The target is a UPF0033 domain-containing protein from Actinomycetes. Its binding site is mostly helical, with a nonpolar patch of proline, valine, isoleucine, tryptophan and methionine accompanied by arginines, a histidine and an aspartate.

Target sequence: MGGRRAVTTVDARGLRCPAPVIRLARAAADAPPGTELTVLATDPAAVHDVPAWARMRGHEMVSATEQDGVHSLTVRTHA

Starting antibody Fv: VH: EVQLVESGGGLVKPGGSLKLSCAASGFTSDDDYVSWVRQTPEKRLEWVAMIDHEGDPPYYPDSVKGRFTISRDNAKNTLYLQMSSLRSEDTAMYYCARAFMSIVLAYWGQGTLVTVSS VL: DIQMTQSPASQSASLGESVTITCLASQTNEDFIAWYQQKPGKSPQLLIYADDLLADGVPSRFSGSGSGTKFSFKISSLQAEDFVSYYCQQFDGSSITFGGGTKLEIK

All structures and binding outcomes here are predictions from modeled complexes, not measurements. Antibody residues are marked HC (heavy chain) or LC (light chain), and unmarked residues belong to the target. Numbering runs sequentially along each chain and follows no antibody scheme.

At the start, HC F100, HC M101 and HC I103 of CDR-H3 cover the nonpolar patch, while antibody aspartates pair with R26, R55 and R57. Each step is compared with the working design, the best one up to that point.

Our model suggests that HC F100->E + LC D51->S + LC D52->N hinders recognition of the target. HC F100 originally rests against A52 and M56, and both CDR-L2 aspartates form salt bridges with R26. The variant has no reliable pose, so its contacts are unknown. Putting a charge on a nonpolar surface and removing two ion pairs could each be costly, and the starting design stays.

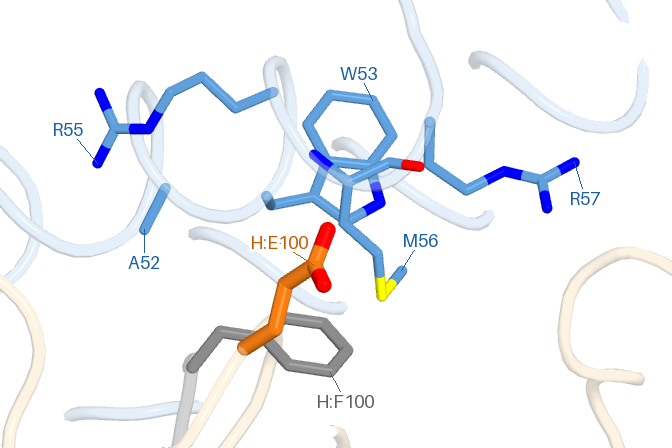
HC F100->E, overlaid on the earlier pose near A52, W53 and M56, with the old side chain gray, the new one orange and target residues blue. In every panel, a dashed line is a polar contact in that particular model; the discussion ignores those that don't recur across predictions.

The LC D31->E variant probably binds as strongly, according to the model. Neither acid makes a lasting target contact from this CDR-L1 position, so the extra methylene seems to offer nothing. It is not kept.

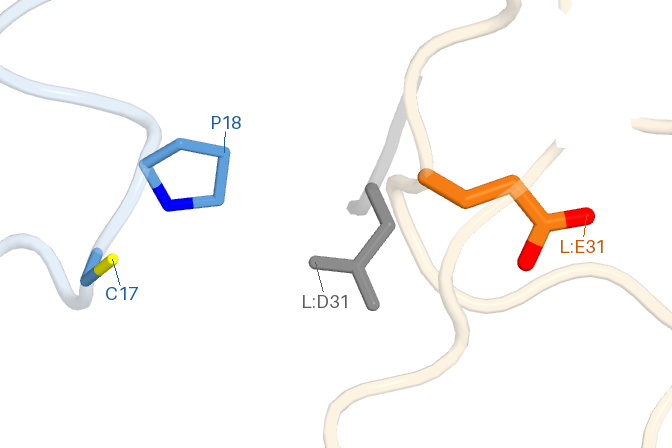
LC D31->E with target residues C17 and P18.

The predicted effect of HC D31->K is that binding gets neither stronger nor weaker. This CDR-H1 aspartate forms a salt bridge with R55, whereas lysine lies against H48. The new packing may offset the lost ion pair, and the aspartate remains.

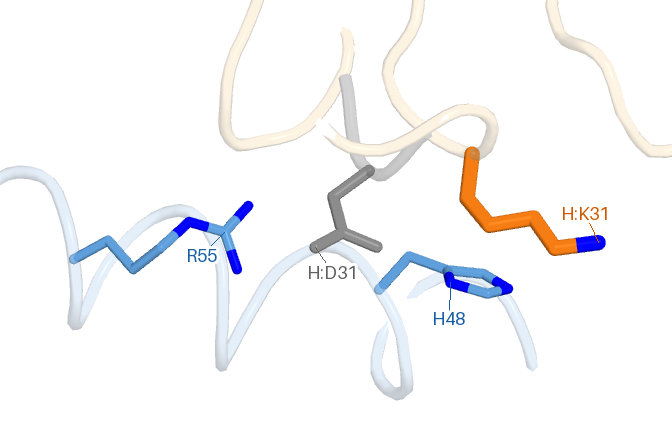
HC D31->K with target residues H48 and R55.

Checked in silico, HC D32->E looks like a wash. The aspartate only grazes A52 and R55, while the longer glutamate reaches R55 to form a salt bridge. That added contact brings no clear benefit, and the working design is unchanged.

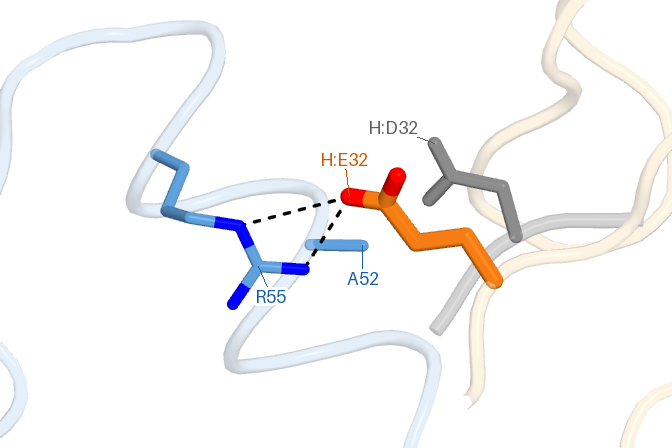
HC D32->E with target residues A52 and R55.

For HC M101->A, the computed verdict is stabilizing for binding. Methionine lies against V21, I22 and W53. Alanine instead touches P18, and its backbone hydrogen-bonds to D49. HC F100 now reaches V21, and HC D31 gains packing and a hydrogen bond with H48. The smaller side chain may let the loops settle more snugly. This becomes the working design.

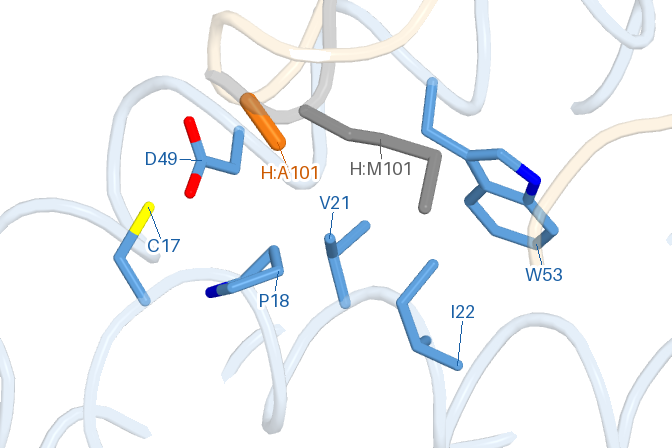
HC M101->A among target residues P18, V21, I22, D49 and W53.

Our model suggests that HC F100->W impairs recognition. Tryptophan keeps the phenylalanine's contacts with V21, A52, W53 and M56 and adds I22, but HC A101 loses P18 and LC Y49 loses A25. The larger ring seems to gain its contact at its neighbors' expense, so it is dropped.

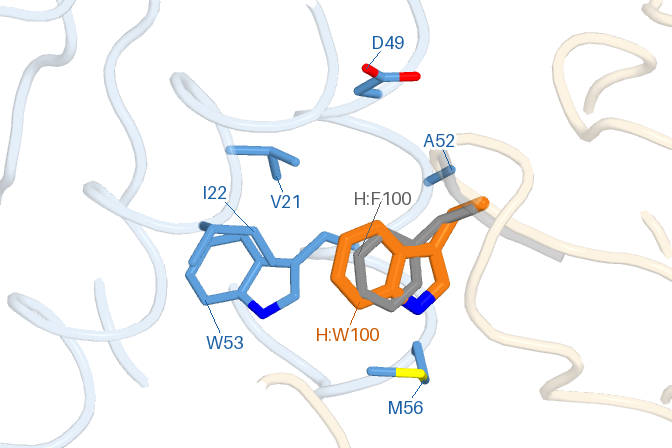
HC F100->W among target residues V21, I22, A52, W53 and M56.

The HC D32->E + HC I103->Y + LC F91->I variant is predicted to bind more strongly. Either acid at HC 32 now pairs with R55, tyrosine packs on P18 as isoleucine did, and LC 91 in CDR-L3 has no steady target contact in either form. Aromatic rings often stack well on proline, but these contacts neither explain the gain nor single out one replacement. All three are carried forward.

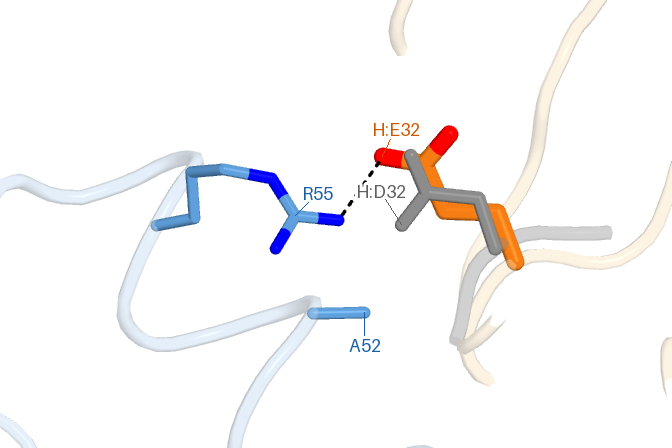
HC D32->E with target residues A52 and R55.

The expected effect of HC D31->K on this working design is weaker binding. The aspartate now both packs against H48 and hydrogen-bonds to it, and lysine keeps only the packing. Losing that bond may be why a previously neutral replacement now carries a cost. The aspartate stays.

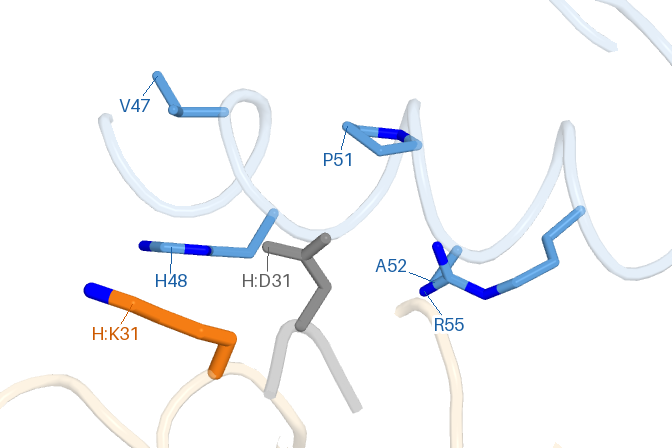
HC D31->K near target residues H48, A52 and R55.

In silico, HC Y103->F + HC Y107->S + LC E30->W looks like a major downgrade. Phenylalanine at HC 103 loses the tyrosine's hold on P18, and serine at HC 107 gives up a glancing contact with M56. Tryptophan reaches P18 from LC 30, where glutamate had no steady contact. It may compete with CDR-H3 for the proline, though the three effects cannot be separated. None is kept.

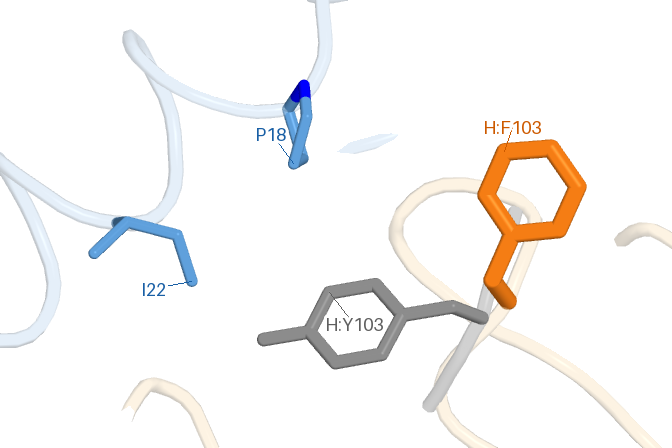
HC Y103->F with target residues P18 and I22.

The computed verdict on LC D56->W is neutral for binding. This CDR-L2 aspartate packs against R57 and forms a salt bridge with it. Tryptophan retains only the packing, while HC F27 picks up R55. An aromatic face can suit arginine, which may make up for the missing charge. The working design stands.

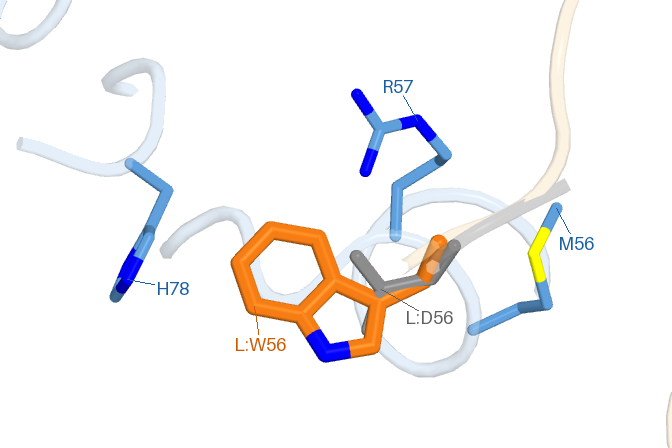
LC D56->W with target residues M56, R57 and H78.

Our model suggests that LC L54->H does not affect recognition. Leucine only brushes R57, and the histidine variant makes a backbone hydrogen bond to it. This CDR-L2 side chain appears peripheral, and leucine is retained.

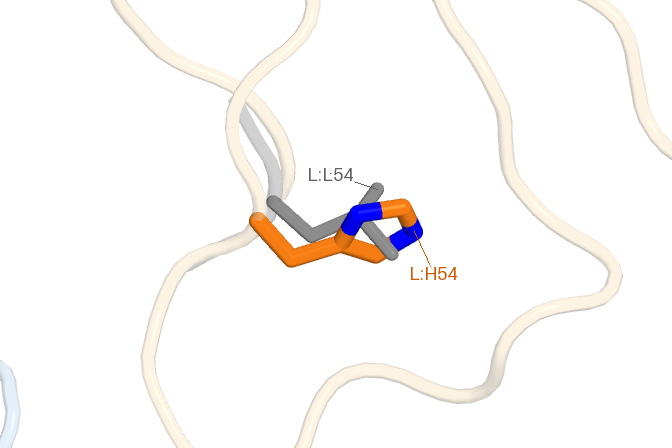
LC L54->H, with no target residue near enough to be drawn.

The LC F32->R variant probably binds about as strongly in the model. The CDR-L1 phenylalanine covers P18 and I22, whereas arginine hardly reaches P18. HC A101 also loses P18, but LC D31 gains I22 and HC F27 gains R55. These shifts may balance out, and the replacement is not adopted.

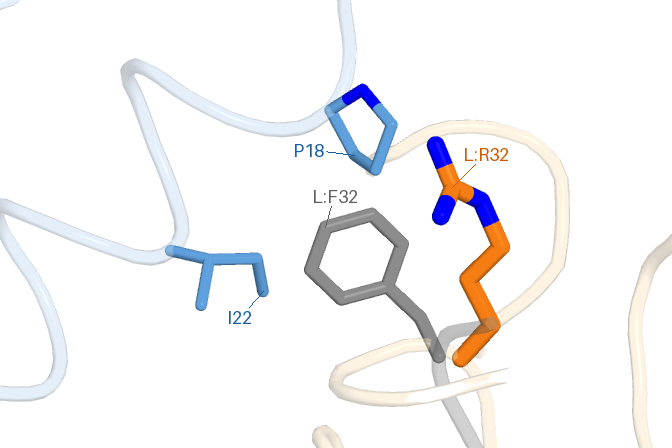
LC F32->R with target residues P18 and I22.

The predicted effect of HC F100->L is that binding gets weaker. Phenylalanine here touches A52, W53 and M56. Leucine keeps the latter two but misses A52, and LC F32 slips off P18. Being nonpolar is apparently not enough at this position, so the working design stays.

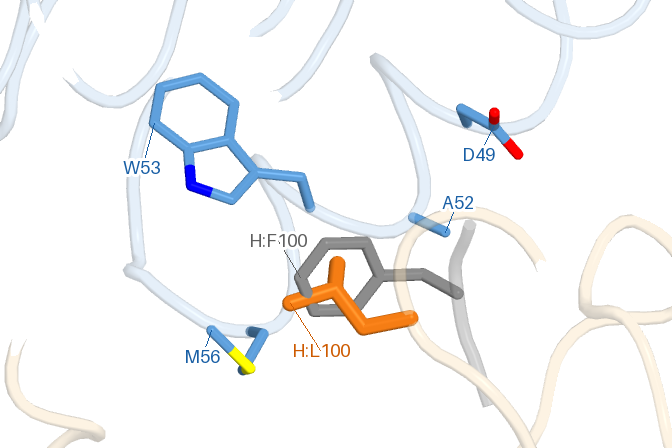
HC F100->L among target residues D49, A52, W53 and M56.

Checked in silico, HC S29->F + HC D31->E + HC A101->M looks like a downgrade. In CDR-H1, HC 29 loses its faint contact with R55, while glutamate at HC 31 trades the aspartate's H48 contacts for a backbone hydrogen bond to H48 and a salt bridge with R55.

Methionine returns to V21, I22 and W53, giving up alanine's contacts with P18 and D49. HC S102 bonds to D49 instead, and LC Y49 loses its packing and hydrogen bond with W53. The result fits the earlier preference for alanine, although the other replacements may contribute. All three are discarded.

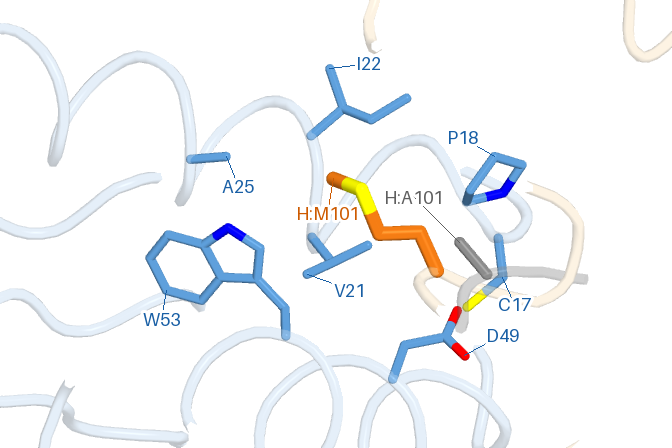
HC A101->M among target residues P18, V21, I22, D49 and W53.

For HC F100->V, the computed verdict is stabilizing. Valine keeps the phenylalanine's contacts with A52, W53 and M56, and new packing appears between HC D31 and A52, HC A101 and D49, and HC V104 and M56. Since leucine fares worse, shape probably matters as well as size. Valine, shorter and branched next to the backbone, may fill the spot while letting its neighbors approach. It joins the working design.

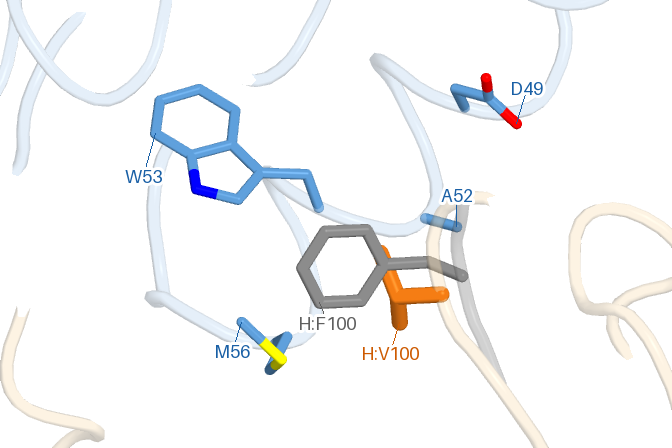
HC F100->V among target residues D49, A52, W53 and M56.

Our model suggests that HC D31->K now severely hinders recognition. The aspartate hydrogen-bonds to H48, packs on H48 and A52, and pairs with R55, while lysine merely skims H48. HC E54 gains a hydrogen bond to H48, but HC A101 loses its packing on D49 and HC V104 loses M56. The charge reversal seems to cost more as the aspartate takes on more roles. It is rejected.

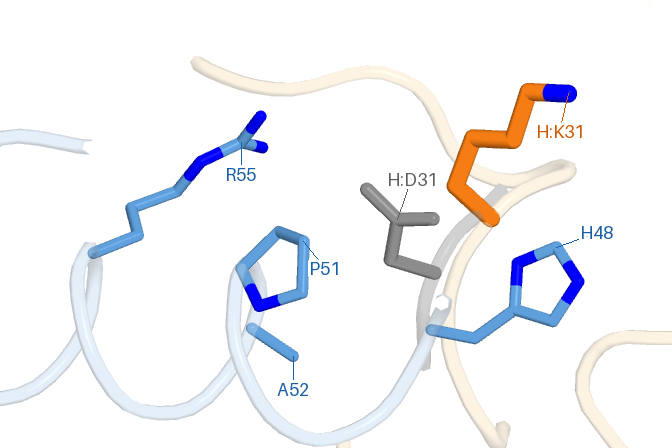
HC D31->K near target residues H48, A52 and R55.

The LC D52->Q variant is predicted to bind far less strongly. Neutral glutamine gives up the salt bridge and scarcely contacts R26. The backbone hydrogen bond from LC A50 to R26 also goes, as does the packing of LC F32 on A19 and HC V104 on M56, while HC E32 gains A52. The ion pair appears to steady a wider part of the interface, so the aspartate is kept.

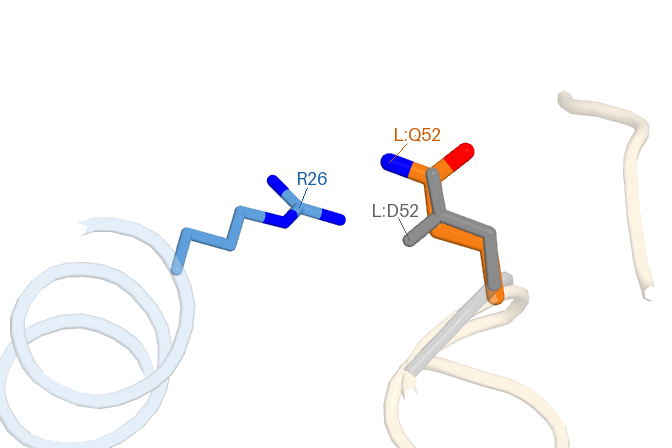
LC D52->Q with target residue R26.

The expected effect of LC D31->E on the current working design is again neither stronger nor weaker binding. Aspartate has only a marginal contact with R26 and glutamate has no steady one, so little seems to be at stake. The working design is unchanged.

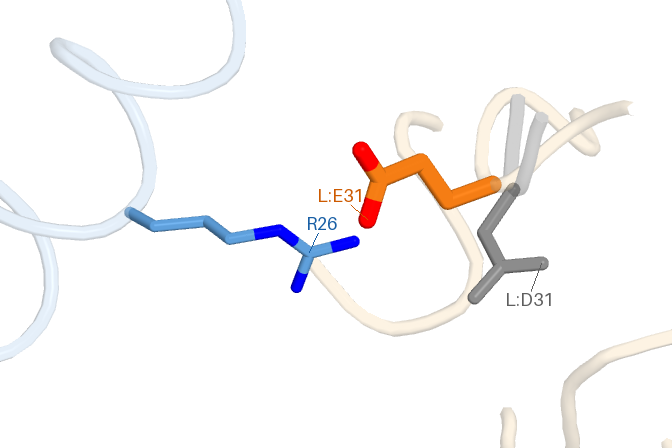
LC D31->E with target residue R26.

The best design carries HC D32->E + HC F100->V + HC M101->A + HC I103->Y + LC F91->I. It is predicted to bind far better than the starting antibody, and its interface is modeled with confidence.

Final antibody Fv: VH: EVQLVESGGGLVKPGGSLKLSCAASGFTSDDEYVSWVRQTPEKRLEWVAMIDHEGDPPYYPDSVKGRFTISRDNAKNTLYLQMSSLRSEDTAMYYCARAVASYVLAYWGQGTLVTVSS VL: DIQMTQSPASQSASLGESVTITCLASQTNEDFIAWYQQKPGKSPQLLIYADDLLADGVPSRFSGSGSGTKFSFKISSLQAEDFVSYYCQQIDGSSITFGGGTKLEIK

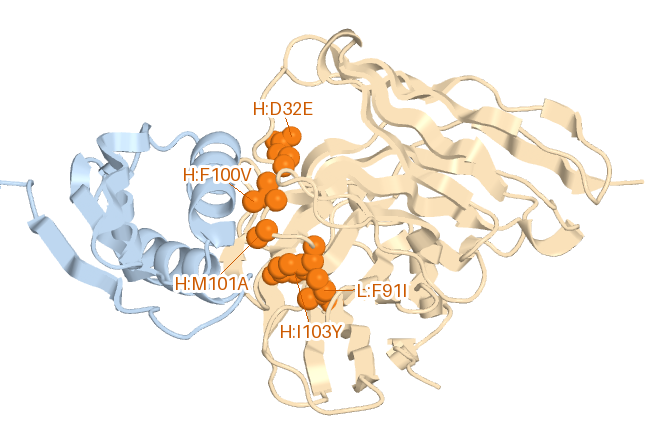
The whole final complex, with the target pale blue, the antibody pale orange and side chains that differ from the start as orange spheres.

Against this target, the predictions favor compact nonpolar residues in the middle of CDR-H3: valine at HC 100 against A52, W53 and M56, and alanine at HC 101 against P18 and D49. Around them, HC Y103 covers P18 and the framework residue LC Y49 engages W53, M56 and R57, though neither contribution is tested alone.

The predictions also favor aspartate at HC 31, facing H48 and R55, and at LC 52, which shares R26 with LC D51. LC 31, LC 32, LC 54 and LC 56 each tolerate the replacement tried there. The choices to avoid are tryptophan or leucine at HC 100, methionine at HC 101, loss of the charge at LC 52, and lysine at HC 31 once the aspartate there engages H48. An added contact is best judged by what happens to the contacts around it.